# Mutating an antibody Fv against an anti-sigma factor antagonist

The starting design is an antibody Fv of 220 residues, set against a largely helical face of an anti-sigma factor antagonist from *Actinoplanes aureus*. The target sequence may represent one domain of that protein. All structures and binding effects described here are computed from models of the interface, and none is measured.

Target: MPAGIGATAIATVTEDRSDVAVLHLRGELDADTAPQLQATLSQLLERPVPRIVVDLTALKFCDSVGLSALITSRQVILARGGWLRLAGANPFLAALLDTVGLSTYFPTFPSVAAALDA

Starting design: VH: DVQLQESGPSLVKPSQTLSLTCSVTGDSITQYLISWIRKFPGNRLEYMGYVLGSLFGGYNPSLKSRISITRDTSKNQYYLDLNSVTTEDTATYYCANEIFDYWGQGTLVTVSA VL: DIVLTQSPATLSVTPGNSVSLSCRASQSVVYALHWYQQKSHESPRLLIKARDIRASGIPSRFSGSGSGTDFTLSINSVETEDFGMYFCQQAFYQPQTFGGGTKLEIK

Here is the predicted structure of the unmutated complex.
Amino acid sequence: MPAGIGATAIATVTEDRSDVAVLHLRGELDADTAPQLQATLSQLLERPVPRIVVDLTALKFCDSVGLSALITSRQVILARGGWLRLAGANPFLAALLDTVGLSTYFPTFPSVAAALDA
Amino acid sequence: DVQLQESGPSLVKPSQTLSLTCSVTGDSITQYLISWIRKFPGNRLEYMGYVLGSLFGGYNPSLKSRISITRDTSKNQYYLDLNSVTTEDTATYYCANEIFDYWGQGTLVTVSA
Amino acid sequence: DIVLTQSPATLSVTPGNSVSLSCRASQSVVYALHWYQQKSHESPRLLIKARDIRASGIPSRFSGSGSGTDFTLSINSVETEDFGMYFCQQAFYQPQTFGGGTKLEIK
Repeated sequence: MPAGIGATAIATVTEDRSDVAVLHLRGELDADTAPQLQATLSQLLERPVPRIVVDLTALKFCDSVGLSALITSRQVILARGGWLRLAGANPFLAALLDTVGLSTYFPTFPSVAAALDA
Repeated sequence: DVQLQESGPSLVKPSQTLSLTCSVTGDSITQYLISWIRKFPGNRLEYMGYVLGSLFGGYNPSLKSRISITRDTSKNQYYLDLNSVTTEDTATYYCANEIFDYWGQGTLVTVSA
Repeated sequence: DIVLTQSPATLSVTPGNSVSLSCRASQSVVYALHWYQQKSHESPRLLIKARDIRASGIPSRFSGSGSGTDFTLSINSVETEDFGMYFCQQAFYQPQTFGGGTKLEIK
């Protein structure tokens, strides 16, 4: 019942190789949209060993509230032996991640294909 | 293995700033997500917040106006500052790593006039 | 904030018997639920991570189960070294929160 916040507005999921989920983000990730992302992530985190590529290709903006959702999900994923990789950040978002020191915390890749092949 | 250790004063007066250090040793010198947790008398645990990198962190809203968690990357040390303390801030303070499998030994801080 | 309610508050058990400790979340935390043991004058010790994965070095008599809002820590054949406090923690929503604890004591 998150009416007005469509699942396809911020996050959609596709499967790759039967054991990797690709989480496609689009638009803006902030306090208003982070709950939708968390709901989608909660379903992915039910996997025994979650392996997730976060596709940032269509993501235009991400603030600290949005990044916190990815950080808490990664903590759960690591506890279960999985991984979370970021892919396809535009130049401004990539620079943001580097500036705040998150480029070494999140493994980052230029494309979804590169993240899948890592 | 990773080792964490808290250090700082054991006694702080009301209205002052409580300042603690978490020193991390024993593993890669890569950047860590470090959390601060405290345990009150009576066995209640409270997650205080975390820091990741130099500019990114998250704080418990109940502490947001008073708390700062920072890092010195050259020393692999993490800092907790809690402003305007009261006797209600008397607790044992811990730092812990991202997945909570390593905790410091804890340091008891008493806030008393 | 997500409230974690642990029950019972105190559990008296004779060594050799089995026990179950309950942690209920005010809303689903999926399986981002961790269990800790804390003995007097010690730091918390991670027992079970992510609902049901034993942390390194934890004896097989400890196990976790549950889903969504209701979680259980089971200790089969309690040993004397198991007495102490047990806490659950949710780590999915900010702020992360802990339960109030269950004290496990000798009967």

Residues are numbered sequentially along each chain, without a standard antibody scheme. The prefixes H: and L: mark the binder's heavy and light chains, and unprefixed residues belong to the target.

The heavy chain covers a hydrophobic patch formed by Leu67, Ile71, Val100, Leu102 and Tyr105, chiefly through H:Tyr50, H:Leu52, H:Leu55 and H:Phe56 of CDR-H2. Beside it, H:Glu98 of CDR-H3 forms a salt bridge with Arg74 and hydrogen bonds with Gln75 and Tyr105. In the light chain, CDR-L1 and CDR-L3 lie along the helix running from Gln38 to Glu46 and also reach Thr72 and Val76. CDR-L2 gathers around Arg80, which pairs with L:Asp52.

## 1. H:Tyr32Lys and L:Ala91Leu

The first mutant combines H:Tyr32Lys with L:Ala91Leu, and the predicted verdict is an improved binder. Position 32 in CDR-H1 has no lasting contact with the target before or after, while position 91 in CDR-L3 only grazes Thr72 and Val76 with either side chain. Nearby, H:Leu33 gains contact with Gln75 and L:Tyr31 with Val76, although the L:Phe92 backbone loses its hydrogen bond to Thr72. The gain may therefore come from a subtle reseating of the loops, and it cannot be assigned to either mutation. Both are carried forward.

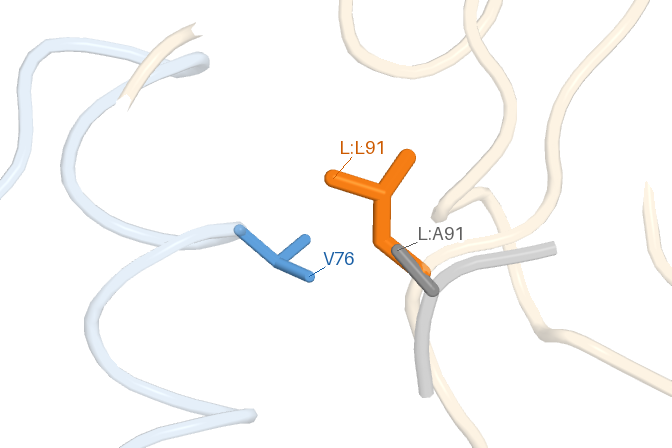
L:Ala91Leu beside Val76, with the old side chain in gray, the new one in orange and the target in blue. The close-ups each come from a single predicted structure, whose polar contacts are dashed; a bond that most other predictions lack is treated as absent in the text.

## 2. L:Phe92Tyr

Predicted binding strength for L:Phe92Tyr seems level with the best design so far. The phenylalanine in CDR-L3 rests against Gln38, Ser42 and Leu45, and its backbone hydrogen-bonds to Gln38. Tyrosine bonds instead to the backbone of Gln38 and keeps close packing only with Leu45, while H:Gln31 picks up Thr104. The added hydroxyl apparently trades packing for polar contact without net benefit, so phenylalanine stays.

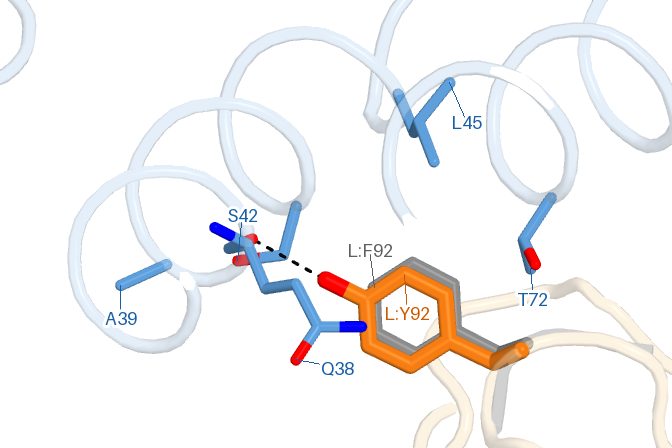
L:Phe92Tyr with Gln38, Ala39, Ser42, Leu45 and Thr72.

## 3. H:Lys32Gly and L:Leu91Val

According to the prediction, H:Lys32Gly with L:Leu91Val makes the binder about as good at holding the target as before. Glycine, like lysine, makes no persistent contact, and valine brushes Thr72 and Val76 as leucine does. H:Leu33 loses its packing with Gln75, and L:Gln96 its hydrogen bond to the same residue. This suggests that the earlier gain does not specifically require the lysine's charge or the leucine's length. Neither mutation is retained.

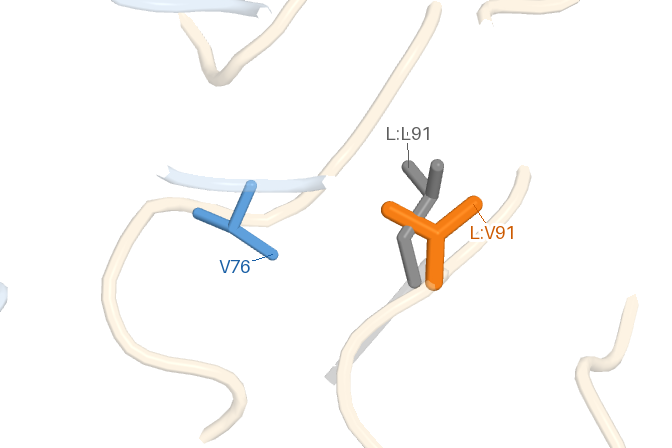
L:Leu91Val beside Val76.

## 4. H:Leu55Trp

In the model, H:Leu55Trp performs on par with the best design so far. Leucine and tryptophan both lean on Val100, and the larger ring finds no further partner. Elsewhere L:Ala50 gains Ala79 and H:Leu33 loses Gln75. This CDR-H2 position probably lies at the rim of the hydrophobic patch, where extra bulk fits but adds little. Leucine is kept.

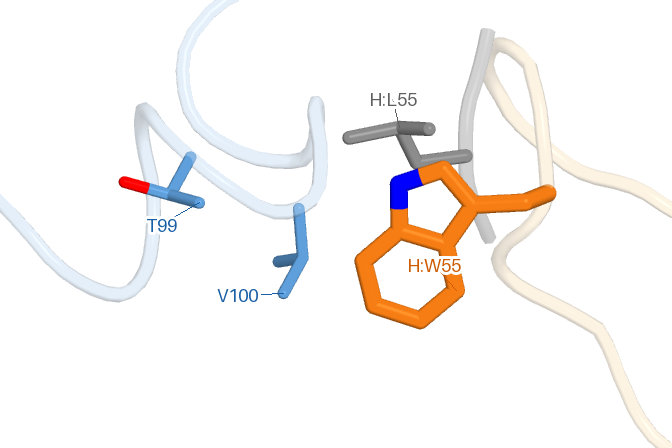
H:Leu55Trp with Thr99 and Val100.

## 5. H:Tyr50Val and L:Phe92Tyr

For H:Tyr50Val with L:Phe92Tyr, the computed verdict is a severely impaired binder. H:Tyr50 lies against Ile71, a contact that the short valine fails to sustain. L:Tyr92 here hydrogen-bonds to the backbones of Gln38 and Ser42 and packs with Ser42 and Leu45, and L:Ala50 gains Ala79. Since L:Phe92Tyr alone is roughly neutral, the loss most likely comes from removing the heavy-chain ring that covers Ile71. The mutant is discarded.

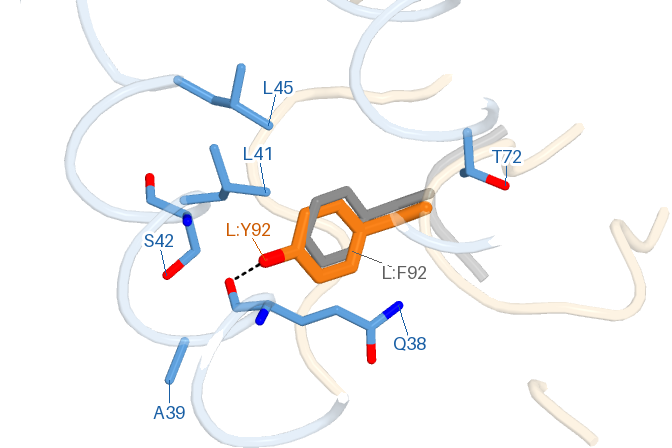
L:Phe92Tyr among Gln38, Ala39, Leu41, Ser42, Leu45 and Thr72.

## 6. L:Ala50Leu

With L:Ala50Leu, predicted binding strength appears lower than for the best design so far. The alanine in CDR-L2 sits against Arg80 and hydrogen-bonds to it through the main chain. Leucine spreads over Val76, Ala79 and Arg80, but the hydrogen bond disappears. A plausible reading is that the loop lies too close to the helix to take a larger side chain comfortably. Alanine remains.

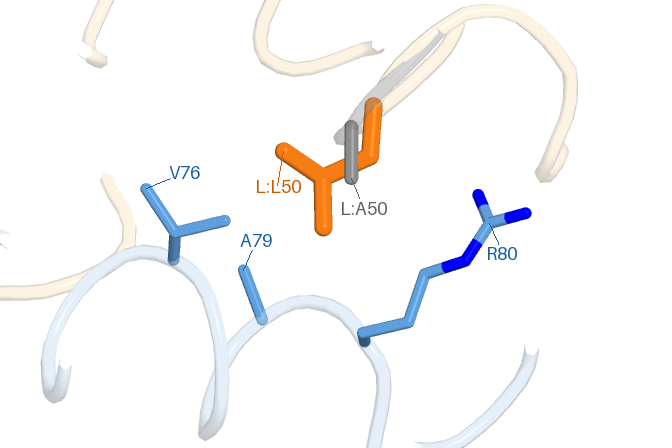
L:Ala50Leu with Val76, Ala79 and Arg80.

## 7. H:Leu52Ile

The prediction is that H:Leu52Ile makes the binder better at holding the target. Both isomers nestle among Ile71, Leu102 and Tyr105, and the only new contact is a distant one, between L:Val30 and Glu46. The contacts thus do not explain the gain, though the β-branched isoleucine may fit the hydrophobic patch more closely or steady CDR-H2. The mutation is carried forward.

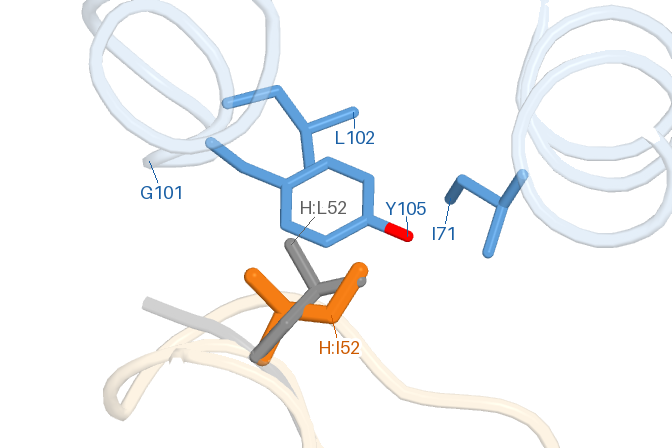
H:Leu52Ile with Ile71, Gly101, Leu102 and Tyr105.

## 8. H:Ile34Trp

Against the target, H:Ile34Trp is predicted to perform much like the best design so far. Neither side chain at this CDR-H1 position engages the target. H:Gln31 gains Thr104, while H:Leu33 loses Tyr105 and L:Val30 loses Glu46. These indirect shifts appear to matter little overall, and isoleucine stays.

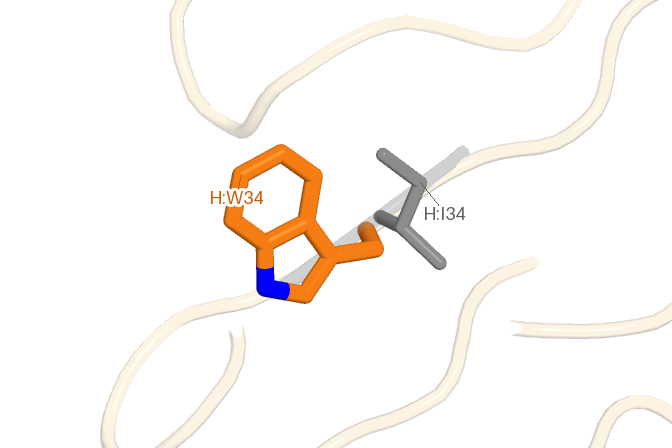
H:Ile34Trp, with no target residue near enough to be drawn.

## 9. H:Gly53Ser

The predicted verdict on H:Gly53Ser is an equivalent binder. The glycine in CDR-H2 has no regular partner, whereas serine offers a hydrogen bond to the backbone of Val100. Such a bond can be worth little when it merely replaces one made with water, which may be the case here. The mutation is not adopted.

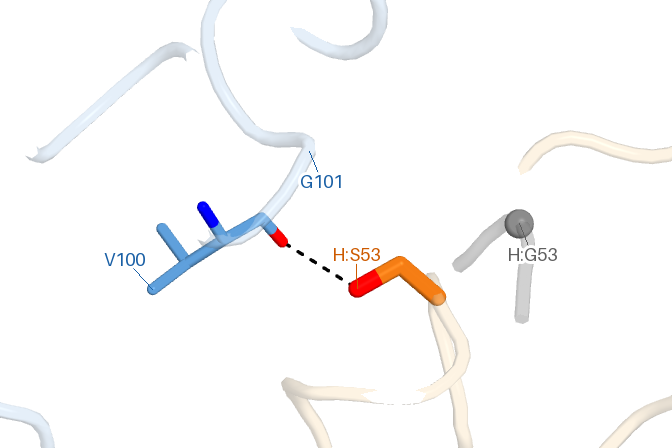
H:Gly53Ser beside Val100 and Gly101.

## 10. L:Tyr31Thr

Computed binding strength for L:Tyr31Thr seems higher than for the best design so far. The tyrosine in CDR-L1 hydrogen-bonds to the backbones of Leu45 and Arg47 and presses against Leu45, Glu46, Val76 and Arg80. Threonine keeps only the bond to the Leu45 backbone, so the design improves despite touching less of the target. The ring may be crowded between the two helices, whereas a compact hydroxyl-bearing side chain could reach the same backbone without strain. Threonine is carried forward.

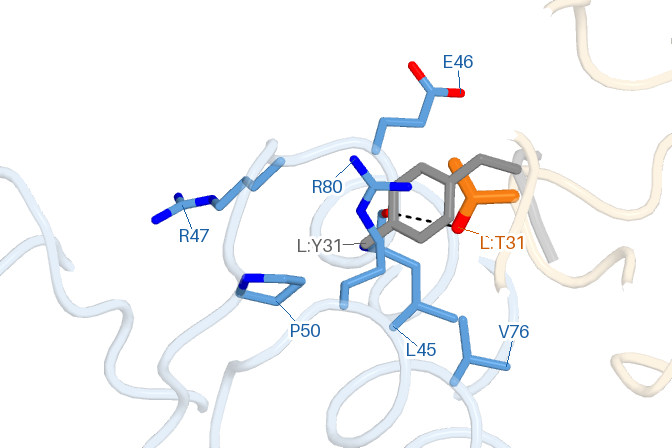
L:Tyr31Thr with Leu45, Glu46, Arg47, Pro50, Val76 and Arg80.

## 11. L:Ala50Trp

According to the model, L:Ala50Trp makes the binder far worse at holding the target. Alanine now touches Ala79 and Arg80. Tryptophan lies across Gln75, Val76 and Ala79 and preserves the main-chain hydrogen bond to Arg80. However, the bonds from H:Glu98 to Gln75 and from L:Thr31 to Leu45 are lost, as is the packing of L:Ala32 with Val76.

Because the Arg80 bond survives here, its loss cannot account for both this result and that of leucine. The likelier shared cause is bulk, which in this mutant seems to lever neighbouring loops off the target. Alanine is again retained.

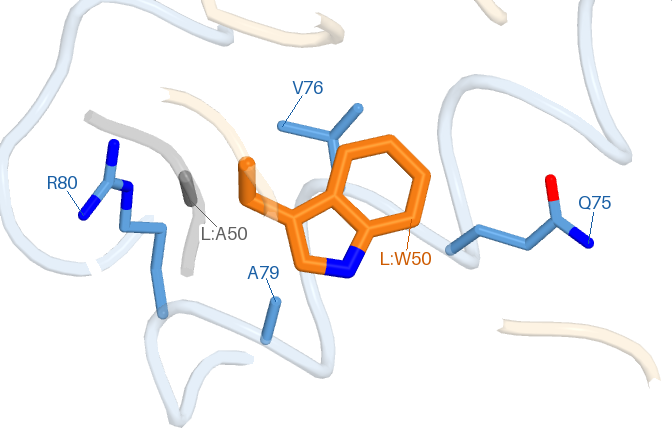
L:Ala50Trp with Gln75, Val76, Ala79 and Arg80.

## 12. H:Phe56Gly and L:Asp52Ser

The mutant combining H:Phe56Gly and L:Asp52Ser is predicted to perform worse than the best design so far. The phenylalanine spans Ser64, Leu67, Ile71, Val100 and Leu102, and glycine preserves only its main-chain hydrogen bond with Val100. In CDR-L2, serine gives up the salt bridge and scarcely reaches Arg80. L:Thr31 gains contact with Arg80, and H:Lys32 comes near the like-charged Arg74. Lost hydrophobic burial and lost charge pairing could each contribute, and their shares cannot be separated. Neither mutation is kept.

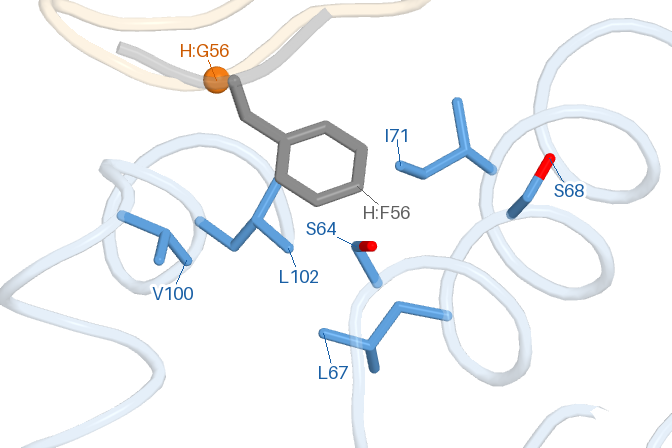
H:Phe56Gly with Ser64, Leu67, Ser68, Ile71, Val100 and Leu102.

## 13. L:Lys49Arg

For L:Lys49Arg, the modelled verdict is a comparable binder. This framework residue lies against Ala79 in both forms, and arginine adds a hydrogen bond to the Ala79 backbone. Either long, basic side chain seems to suit the site, with no evident reward for the extra bond. Lysine stays.

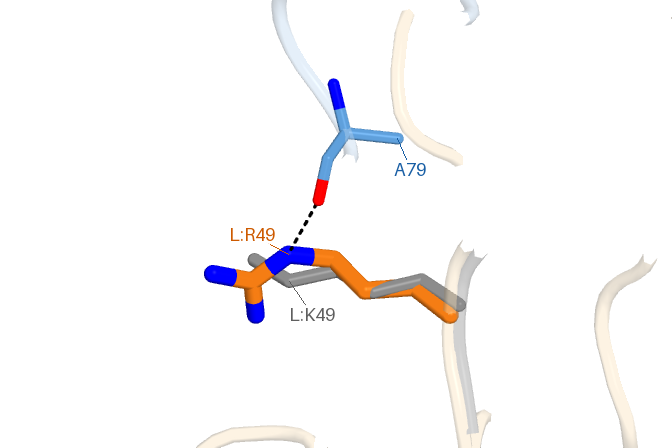
L:Lys49Arg beside Ala79.

## 14. H:Ile52Gly and L:Asp52Ser

Predicted binding strength for H:Ile52Gly with L:Asp52Ser falls below that of the best design so far. Glycine gives up the isoleucine's contacts with Ile71, Leu102 and Tyr105, and serine again forfeits the Arg80 salt bridge. H:Leu55 gains a main-chain bond with Val100 and L:Thr31 meets Arg80, while H:Leu33 loses Gln75. A gap over the hydrophobic patch is a reasonable explanation, but L:Asp52Ser is shared with mutant 12 and could contribute to both losses. The mutant is set aside.

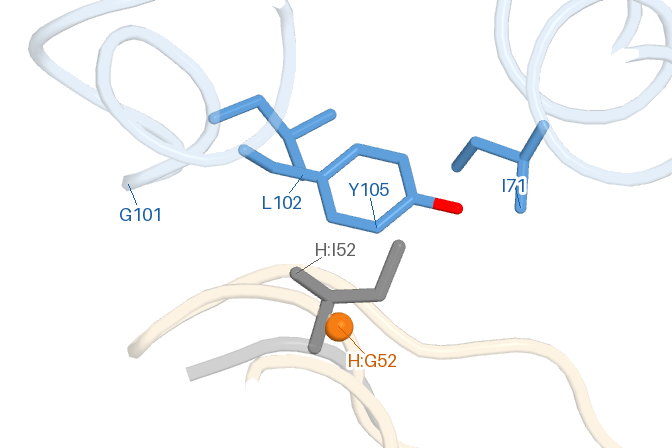
H:Ile52Gly with Ile71, Gly101, Leu102 and Tyr105.

## 15. L:Tyr93Asn

By the prediction, L:Tyr93Asn leaves the binder no better or worse at holding the target. Both side chains only skim Gln38, although the neighbouring L:Phe92 loses contact with Leu45. The ring at this CDR-L3 position appears to contribute little. The mutation is not carried forward.

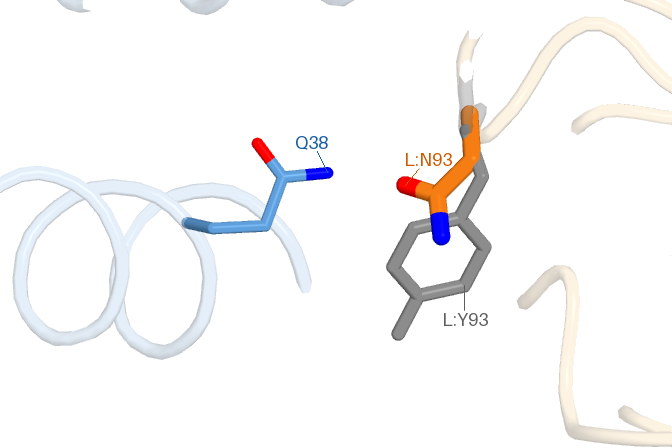
L:Tyr93Asn beside Gln38.

## 16. L:Tyr93His

L:Tyr93His is computed to perform about as well as the best design so far. With histidine, even the tyrosine's faint contact with Gln38 lapses. Together with the asparagine result, this suggests a peripheral position that tolerates different polar side chains. Tyrosine remains.

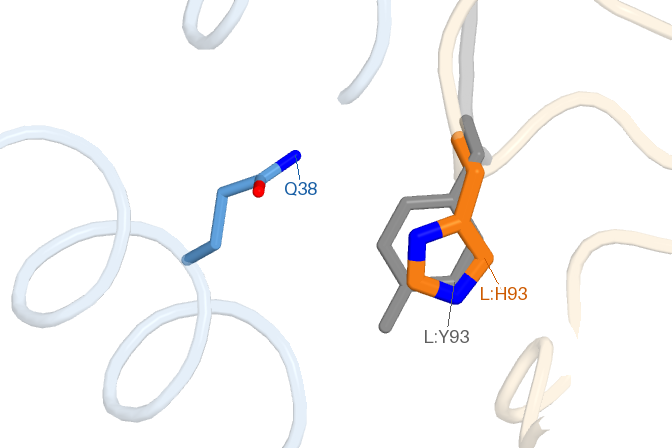
L:Tyr93His beside Gln38.

## The resulting design and the target's preferences

The best design overall is mutant 10, which carries H:Tyr32Lys, H:Leu52Ile, L:Tyr31Thr and L:Ala91Leu. It is predicted to bind far better than the starting design, and its interface is modelled with confidence.

Final design: VH: DVQLQESGPSLVKPSQTLSLTCSVTGDSITQKLISWIRKFPGNRLEYMGYVIGSLFGGYNPSLKSRISITRDTSKNQYYLDLNSVTTEDTATYYCANEIFDYWGQGTLVTVSA VL: DIVLTQSPATLSVTPGNSVSLSCRASQSVVTALHWYQQKSHESPRLLIKARDIRASGIPSRFSGSGSGTDFTLSINSVETEDFGMYFCQQLFYQPQTFGGGTKLEIK

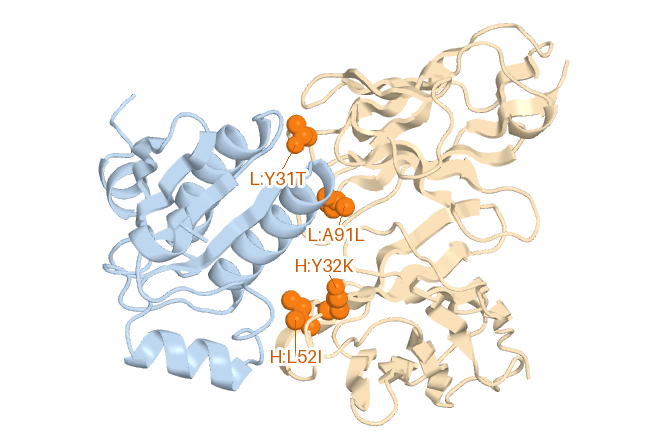
The final complex, with the target in pale blue, the binder in pale orange and the side chains that differ from the start as orange spheres.

The predictions favor hydrophobic cover from CDR-H2 over the patch around Ile71, Leu102 and Tyr105. The clearest evidence supports keeping the aromatic H:Tyr50 and choosing isoleucine over leucine at H:52. H:Phe56 and the L:Asp52 salt bridge to Arg80 are also worth preserving, though neither is tested alone. H:Glu98 supplies a persistent acidic partner for Arg74, but is never mutated.

Near Leu45, Val76, Ala79 and Arg80, the predictions favor compact side chains: threonine at L:31 to hydrogen-bond with the target backbone, and alanine at L:50. Either phenylalanine or tyrosine serves at L:92, and H:Lys32 with L:Leu91 is supported only as a pair. The substitutions tried at H:34, H:53, H:55, L:49 and L:93 make little predicted difference, even when they add a hydrogen bond. The changes to avoid are bulk at L:50, loss of the ring at H:50, and stripping CDR-H2 side chains together with the Arg80 salt bridge.